Substitutions in a minibinder against a COQ10 START domain protein

The target was the coenzyme Q-binding protein COQ10 START domain-containing protein from Pseudomonadota.

Target sequence: MPEVNTSLNLGAVQLERVWTTLCEFERYPEFMEDVLDVTIEQSAGNEIISTWRVLLNGSELTWTERDLFLPDHRIVFQQIDGDLEVWSGEWSIKQVGNDISVQLDVIFDIGIPSLADVLHPIGERAIRANSRQMLEGIRDRILLSQLSKVVTEA

Starting binder sequence: MDAKKFDELMEFLKNSDFSEEEKDEKINDFIRDLFKRNDYKVFTDKTLESWNKIARIFLNDLQ

Here is the predicted structure of the unmutated complex.
């Protein structure tokens, strides 16, 4: 099963602000162009069921996933039902010196082995582009939020 | 093989003057035939719709 790993260094930002922004899945459409909708179907403890509507290389895919929020600043997700055969992975926050980096690791499968050689490289490209847009959106949101908080507290 | 046929179909549709509806029809015909020949256990209108979306990811990549 192919795996797409994408990361972005956010600079010297506060980990907890990164975590807060990362967890606000339902707000992603506000700052991520290709995330069209995120609906929280169910929420219990540190787990949610969320339904996503996302453009992947201009094609609108829809899926429902289970998201598990962990104390070590990871979000593990697994598709329950959707347009792909397999969609799972993990968001994680890592300290890199004085900087914070966010990583998105995706495992996917198209579900037709006879087309894998053709479809998976294209799927990898589309997913990497979407992942980078999402990480860049998170970075920009955090930087704006961090500036607002400094002004308010002054 | 199926991968080569899929790739040829995508290249053909990219270079065509077919409407988006006609392109969808040709993609759907390919998917129906693929699933029938490979004896996939579950095939529904939802399966076809999902696979059309996936084929469109590929077709758009050929731009």
């Amino acid at each position: 099963m192919p795996e797409v790993n994408t990361s972005l260094n956010l600079g010297a930002v506060q980990l907890e602000r990164v975590w807060t922004t990362l967890c606000e899945f339902e707000r992603y459409p506000e700052f991520m162009e290709d995330v069209l909708d995120v609906t929280i179907e169910q929420s219990a403890g540190n787990e949610i069921i969320s339904t996503w509507r996302v453009l992947l290389n201009g094609s609108e895919l829809t899926w429902t996933e289970r998201d598990l929020f962990l104390p070590d600043h990871r979000i593990v997700f697994q598709q329950i039902d959707g347009d792909l055969e397999v969609w799972s992975g993990e968001w994680s926050i890592k300290q890199v010196g004085n900087d914070i980096s966010v990583q998105l690791d995706v495992i996917f499968d198209i579900g037709i082995p006879s087309l894998a050689d053709v479809l998976h490289p294209i799927g990898e490209r589309a997913i990497r582009a979407n992942s980078r847009q999402m990480l860049e959106g998170i970075r920009d949101r955090i930087l704006l939020s961090q500036l607002s908080k400094v002004v308010t507290e002054a | 093989m199926d991968a080569k046929k899929f790739d040829e179909l995508m290249e053909f549709l990219k270079n065509s003057d077919f409407s988006e509806e006609e392109k969808d029809e040709k993609i759907n015909d390919f998917i129906r035939d693929l699933f029938k020949r490979n004896d996939y256990k579950v095939f529904t209108d939802k399966t076809l719709e999902s696979w059309n979306k996936i084929a469109r990811i590929f077709l758009n990549d050929l731009q």

Nothing here was measured; every structure and every effect on binding was predicted.

One would expect the first variant, A3Q+S50K+D61E, to bind more weakly than the starting design. In the binder's first helix, Q3 kept alanine's contact with target V118, reached L115 and D117, and hydrogen-bonded to the S114 backbone. In the third helix, K50 traded serine's hydrogen bond to target D83 for a salt bridge with E85, while E61 preserved the contacts with target I122 and R125. Binder K53 and I54 lost their packing against target L61 and L84, respectively, so the losses may have outweighed the new polar contacts. The starting design remained the running best.

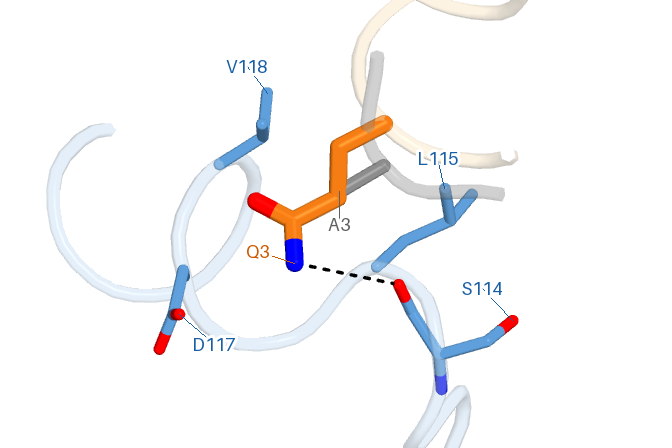
A3Q beside target S114, L115, D117 and V118, with the old side chain in gray, the new one in orange and target residues in blue. Dashes in these pictures mark polar contacts in a single prediction; the text goes by what most predictions agree on, which may be fewer bonds.

Next came the binder carrying D2L, which roughly matched the running best in predicted binding. In the first helix, D2 had rested against target S114, whereas leucine only grazed S114 and L115; binder W51 also lost contact with target G111. The added hydrophobic surface apparently found little to bury itself against, and the substitution was not kept.

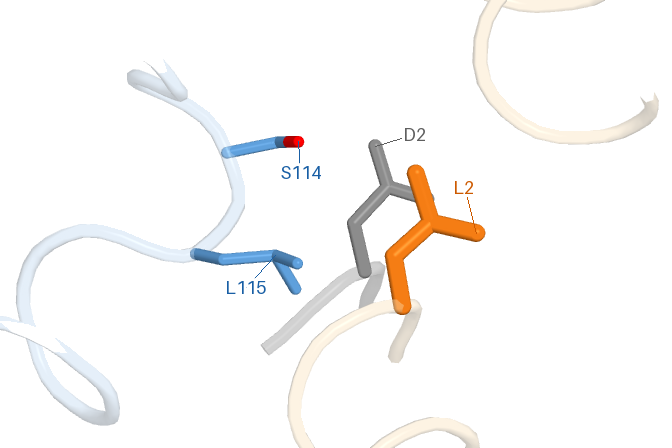
D2L with target S114 and L115.

With S50K+N60S+D61Y, all in the third helix, predicted affinity fell sharply. K50 again gave up the hydrogen bond to target D83, this time bonding to the G82 backbone. S60 kept asparagine's hydrogen bond to the target N57 backbone but not its packing. Y61 spread over target N57, I122, R125 and A126, without the former salt bridge. Binder K53 and I57 also lost their backbone hydrogen bonds to target S59 and N57, which suggested a less well seated helix.

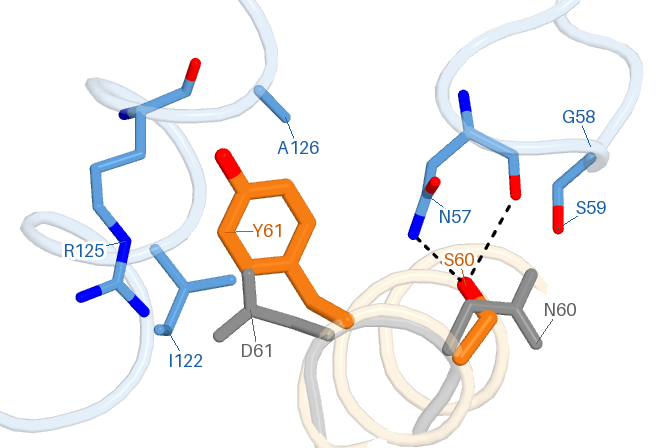
D61Y and N60S with target N57, G58, S59, I122, R125 and A126.

Consider F58I, which worsened predicted binding. From the third helix, the phenylalanine ring had covered a hydrophobic patch formed by target V118, L119 and I122. Isoleucine reached only the latter two, and binder A3 lost touch with V118 as well. The shorter, branched side chain probably could not span the patch, and F58 stayed.

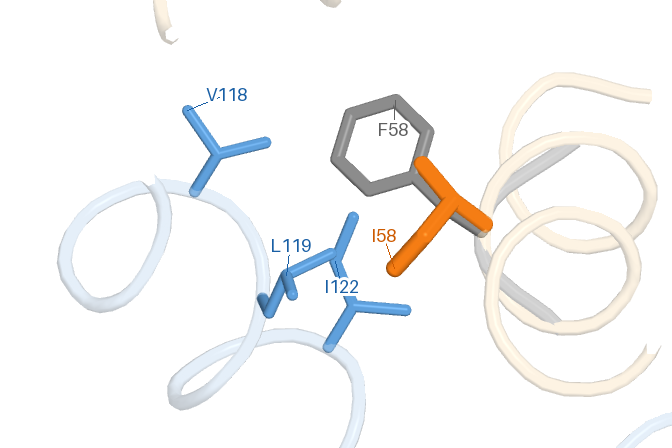
F58I with target V118, L119 and I122.

My read on F58L+N60L+D61L was a large loss in predicted affinity. The variant removed the ring from that same patch, along with the side chains that hydrogen-bonded to target N57 and paired with target R125. It could not be placed reliably on the target, so what the leucines did remained unknown.

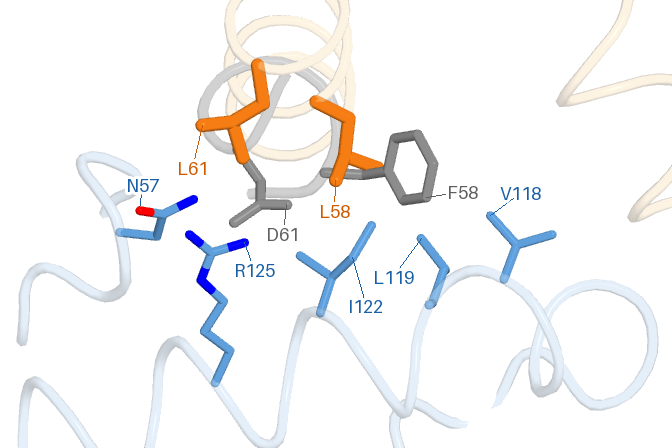
D61L and F58L with target N57, V118, L119, I122 and R125.

For L34F, the affinity prediction showed no real departure from the running best. In the second helix, L34 had lain against target I112 and L115; phenylalanine kept both and added S114. Meanwhile, binder A3 lost target V118 and binder W51 lost target G111. The site seemed to accommodate a larger hydrophobic residue without profiting from it, and leucine was retained.

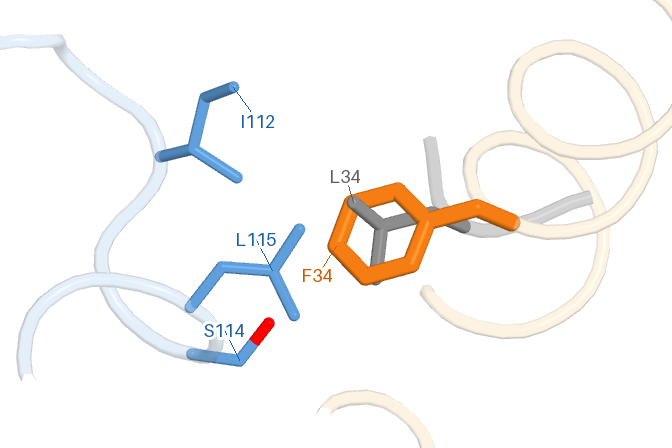
L34F with target I112, S114 and L115.

One would expect the A3I variant to bind more tightly than the running best. Alanine had touched only target V118, while isoleucine lay against both L115 and V118, and neighboring binder D2 gained a hydrogen bond to target S114. A larger aliphatic group plausibly filled out this hydrophobic edge and steadied the start of the first helix. This variant became the running best.

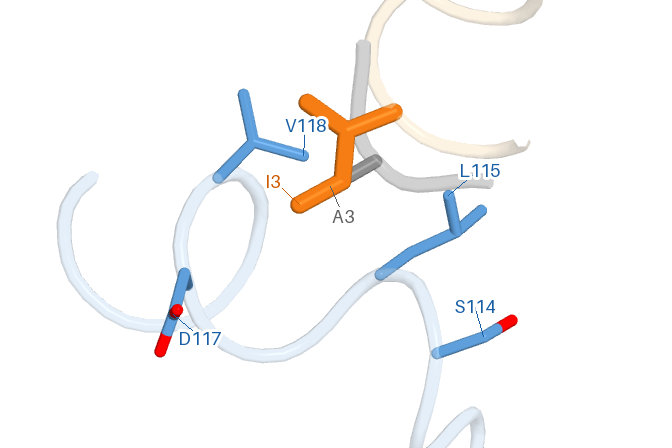
A3I with target S114, L115, D117 and V118.

That binder, now carrying Y40W+R56L+F58L, fell far short of the running best in predicted binding. In the running best, binder loop residue Y40 had contacted target P113 and hydrogen-bonded to both the backbone and side chain of S114. Binder R56 had only brushed target S59, and F58 had covered the hydrophobic patch. No dependable arrangement emerged for the variant. Losing the tyrosine hydroxyl or the phenylalanine ring could have mattered, but their effects were inseparable.

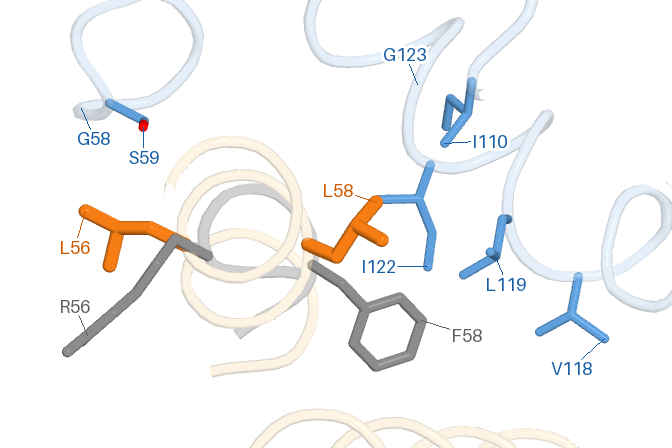
F58L and R56L with target residues including S59, I110, V118, L119 and I122.

When the binder was modified by D2E+N60I, its computed affinity dropped steeply. D2 had hydrogen-bonded to target S114, and N60 to the target N57 backbone; their replacements only skimmed those residues. Binder F6 and F58 also came away from target V118, and binder K53 lost a hydrogen bond to the target E60 backbone. Isoleucine has no side-chain donor, and position 2 had earlier tolerated leucine, so I suspected N60I, although that earlier variant predated the D2 hydrogen bond.

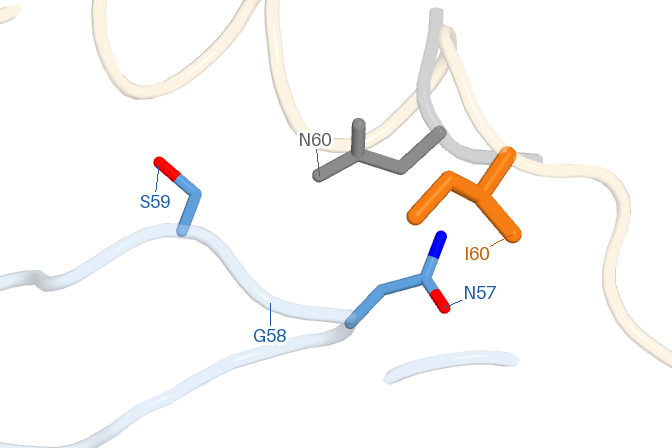
N60I with target N57, G58 and S59.

Take I3Y+R56L+N60Q, which greatly weakened predicted binding. It put a bulky ring where I3 had fitted against target L115 and V118, removed an arginine at the fringe of target S59, and lengthened the amide side chain that had bonded to target N57. Crowding or a misplaced hydrogen-bond donor was conceivable, but the modelled complex was too uncertain to show either.

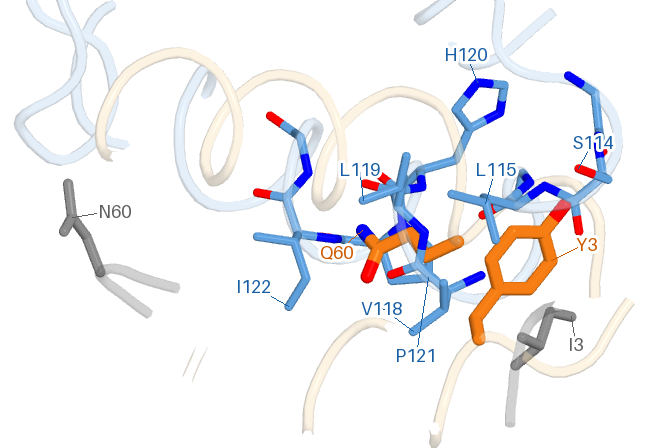
I3Y and N60Q, overlaid on the earlier design's pose, with target residues including S114, L115, V118, L119 and I122.

My reading of E25K+K46R+W51N was a large predicted loss in affinity. E25, in the second helix, had made no consistent target contact. In the third, K46 had formed a salt bridge with target D81, and W51 had leaned on target G111 and I112. Arginine preserved the charge, while asparagine offered much less nonpolar surface than tryptophan. With no trustworthy placement for the variant, however, the contacts could not settle the cause.

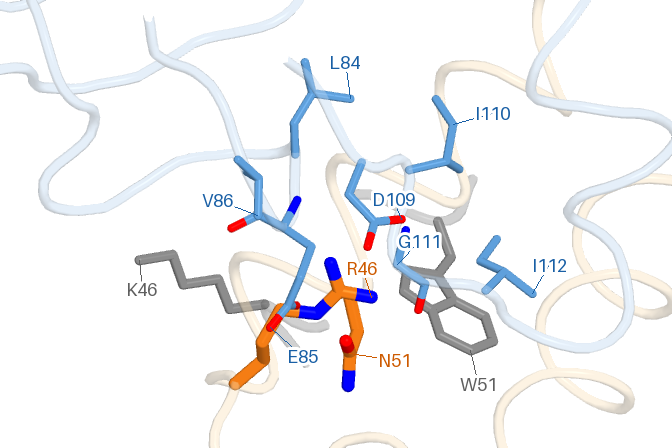
K46R and W51N, overlaid on the earlier design's pose, with target residues including E85, D109, I110, G111 and I112.

The affinity prediction for D2L+F6Y+I57L was a steep decline from the running best. D2 had hydrogen-bonded to target S114, and F6 had nestled among target L115, V118 and L119. Binder I57 had packed against target L56 and L61 while making a backbone hydrogen bond to target N57. The new contacts could not be established. A hydroxyl in a nonpolar site, or altered branching against the target's strands, might have been costly.

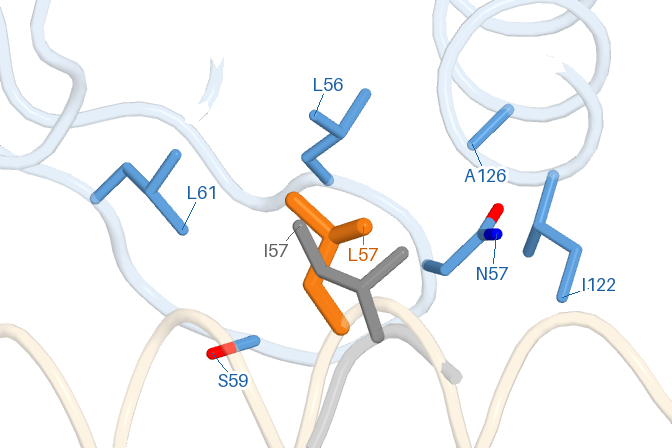
I57L with target L56, N57, S59, L61, I122 and A126.

One would expect the W51K variant to bind about as tightly as the running best. Tryptophan had covered target G111 and I112; lysine kept the I112 contact and added a hydrogen bond to the I110 backbone. Its long aliphatic stem and terminal amine apparently compensated for the ring along this target loop. The running best was unchanged.

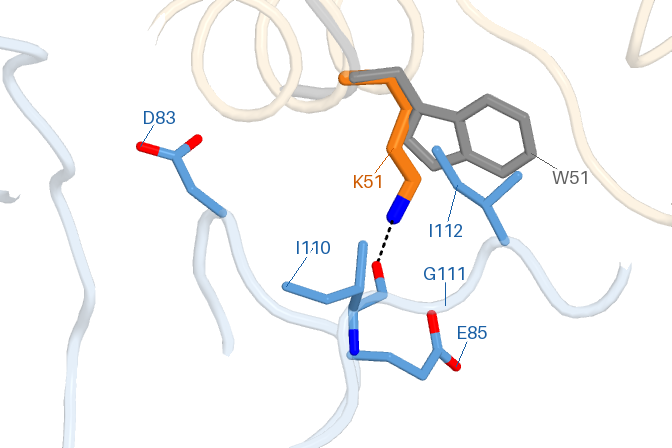
W51K with target D83, E85, I110, G111 and I112.

Then came the binder carrying K46H+K53E+R56V, which badly underperformed the running best in predicted binding. K46 and K53 had formed salt bridges with target D81 and D83, respectively. K53 had also contacted target L61 and made backbone-mediated hydrogen bonds with S59 and E60, whereas binder R56 had hardly engaged. The variant had no reliable binding geometry, but removing positive charges and placing a carboxylate near target D83 seemed a poor match for this acidic surface.

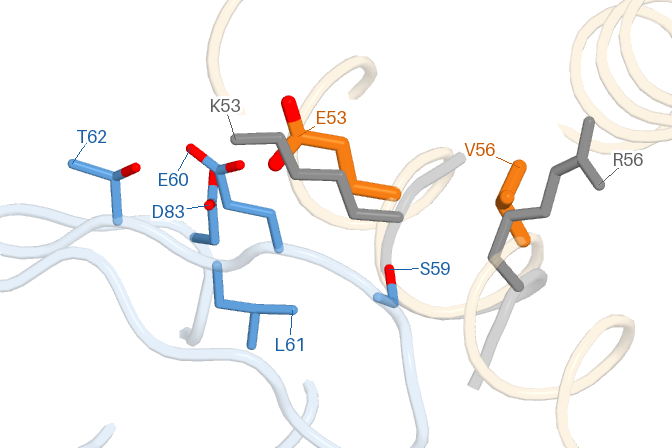
K53E and R56V, overlaid on the earlier design's pose, with target S59, E60, L61, T62 and D83.

With F58Y+D61S, the binder's predicted affinity rose. Y58 covered target V118, L119 and I122, just as phenylalanine had. S61 still touched target I122 but lacked aspartate's salt bridge with R125, and binder D2 lost its hydrogen bond to target S114. These contacts did not explain the gain, and neither substitution was tried alone, though the salt bridge was evidently dispensable here. Both joined A3I in the running best.

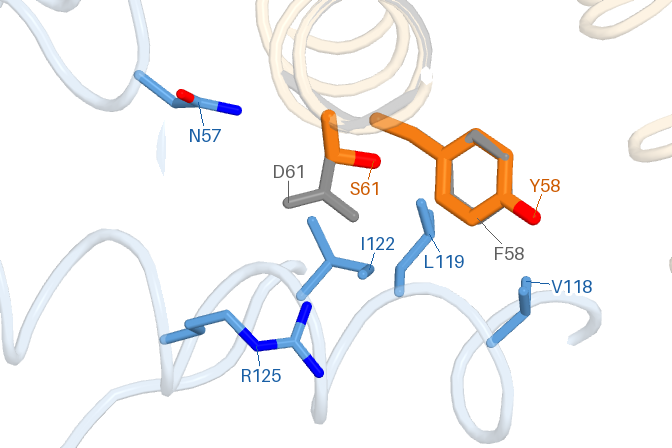
F58Y and D61S with target N57, V118, L119, I122 and R125.

Consider F35W+W51K+A55I, which improved predicted binding. In the running best, F35 of the second helix had lacked a stable target contact, whereas the larger W35 reached target I112. K51 again exchanged the target G111 contact for a hydrogen bond to the I110 backbone, and position 55 made no steady contact before or after. Binder D2 regained its bond to target S114 and binder F30 met target L115, while I3 lost target L115 and I54 lost target I112 and L119. Since W51K alone had been neutral on an earlier background, the gain may have come from the other substitutions or from the combination. All three were kept.

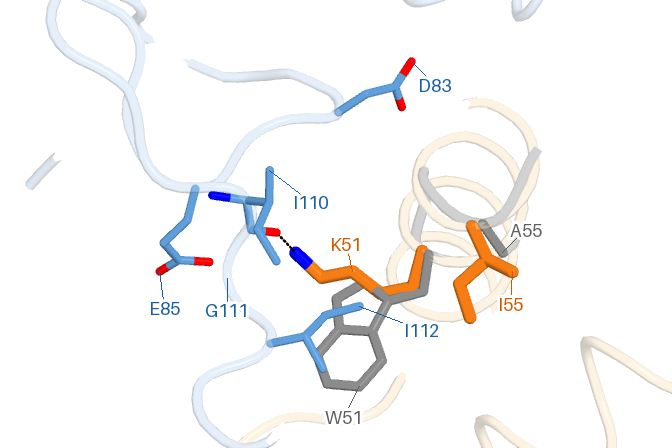
W51K and A55I with target D83, E85, I110, G111 and I112.

That variant, A3I+F35W+W51K+A55I+F58Y+D61S relative to the start, was the best overall. It was predicted to bind far better than the starting design, with a confidently modelled interface.

Final binder sequence: MDIKKFDELMEFLKNSDFSEEEKDEKINDFIRDLWKRNDYKVFTDKTLESKNKIIRIYLNSLQ

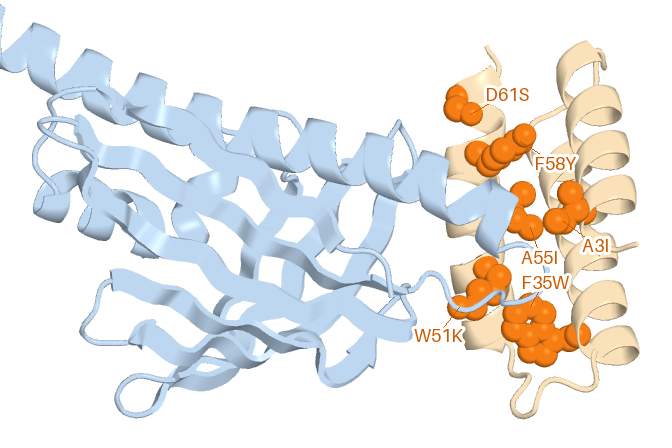
The whole final complex, with the target in pale blue, the binder in pale orange and side chains that differ from the start as orange spheres.

The predictions favored hydrophobic coverage of target L115, V118, L119 and I122, supplied by binder I3, F6, F30, L34 and an aromatic ring at 58. Isoleucine at 3 was the only gain isolated to one substitution, and every variant with an aliphatic residue at 58 fared worse. Along the target loop from I110 to S114, they favored packing mixed with hydrogen bonds, from binder D2, W35, Y40 and K51, although tryptophan also served at 51.

On the third helix, the favored designs kept S50 and a positive K53 facing target D83, I54 and I57 against the target's nearby hydrophobic residues, and N60 bonded to the target N57 backbone. A small serine sufficed at 61 alongside Y58. The predictions argued against lysine at 50, reversing the charge at 53 and replacing N60, with the caution that those changes only ever appeared in combination. Extra contacts offered no predicted benefit when this helix lost its hydrogen bond to target D83 or its backbone bonds to target N57 and S59.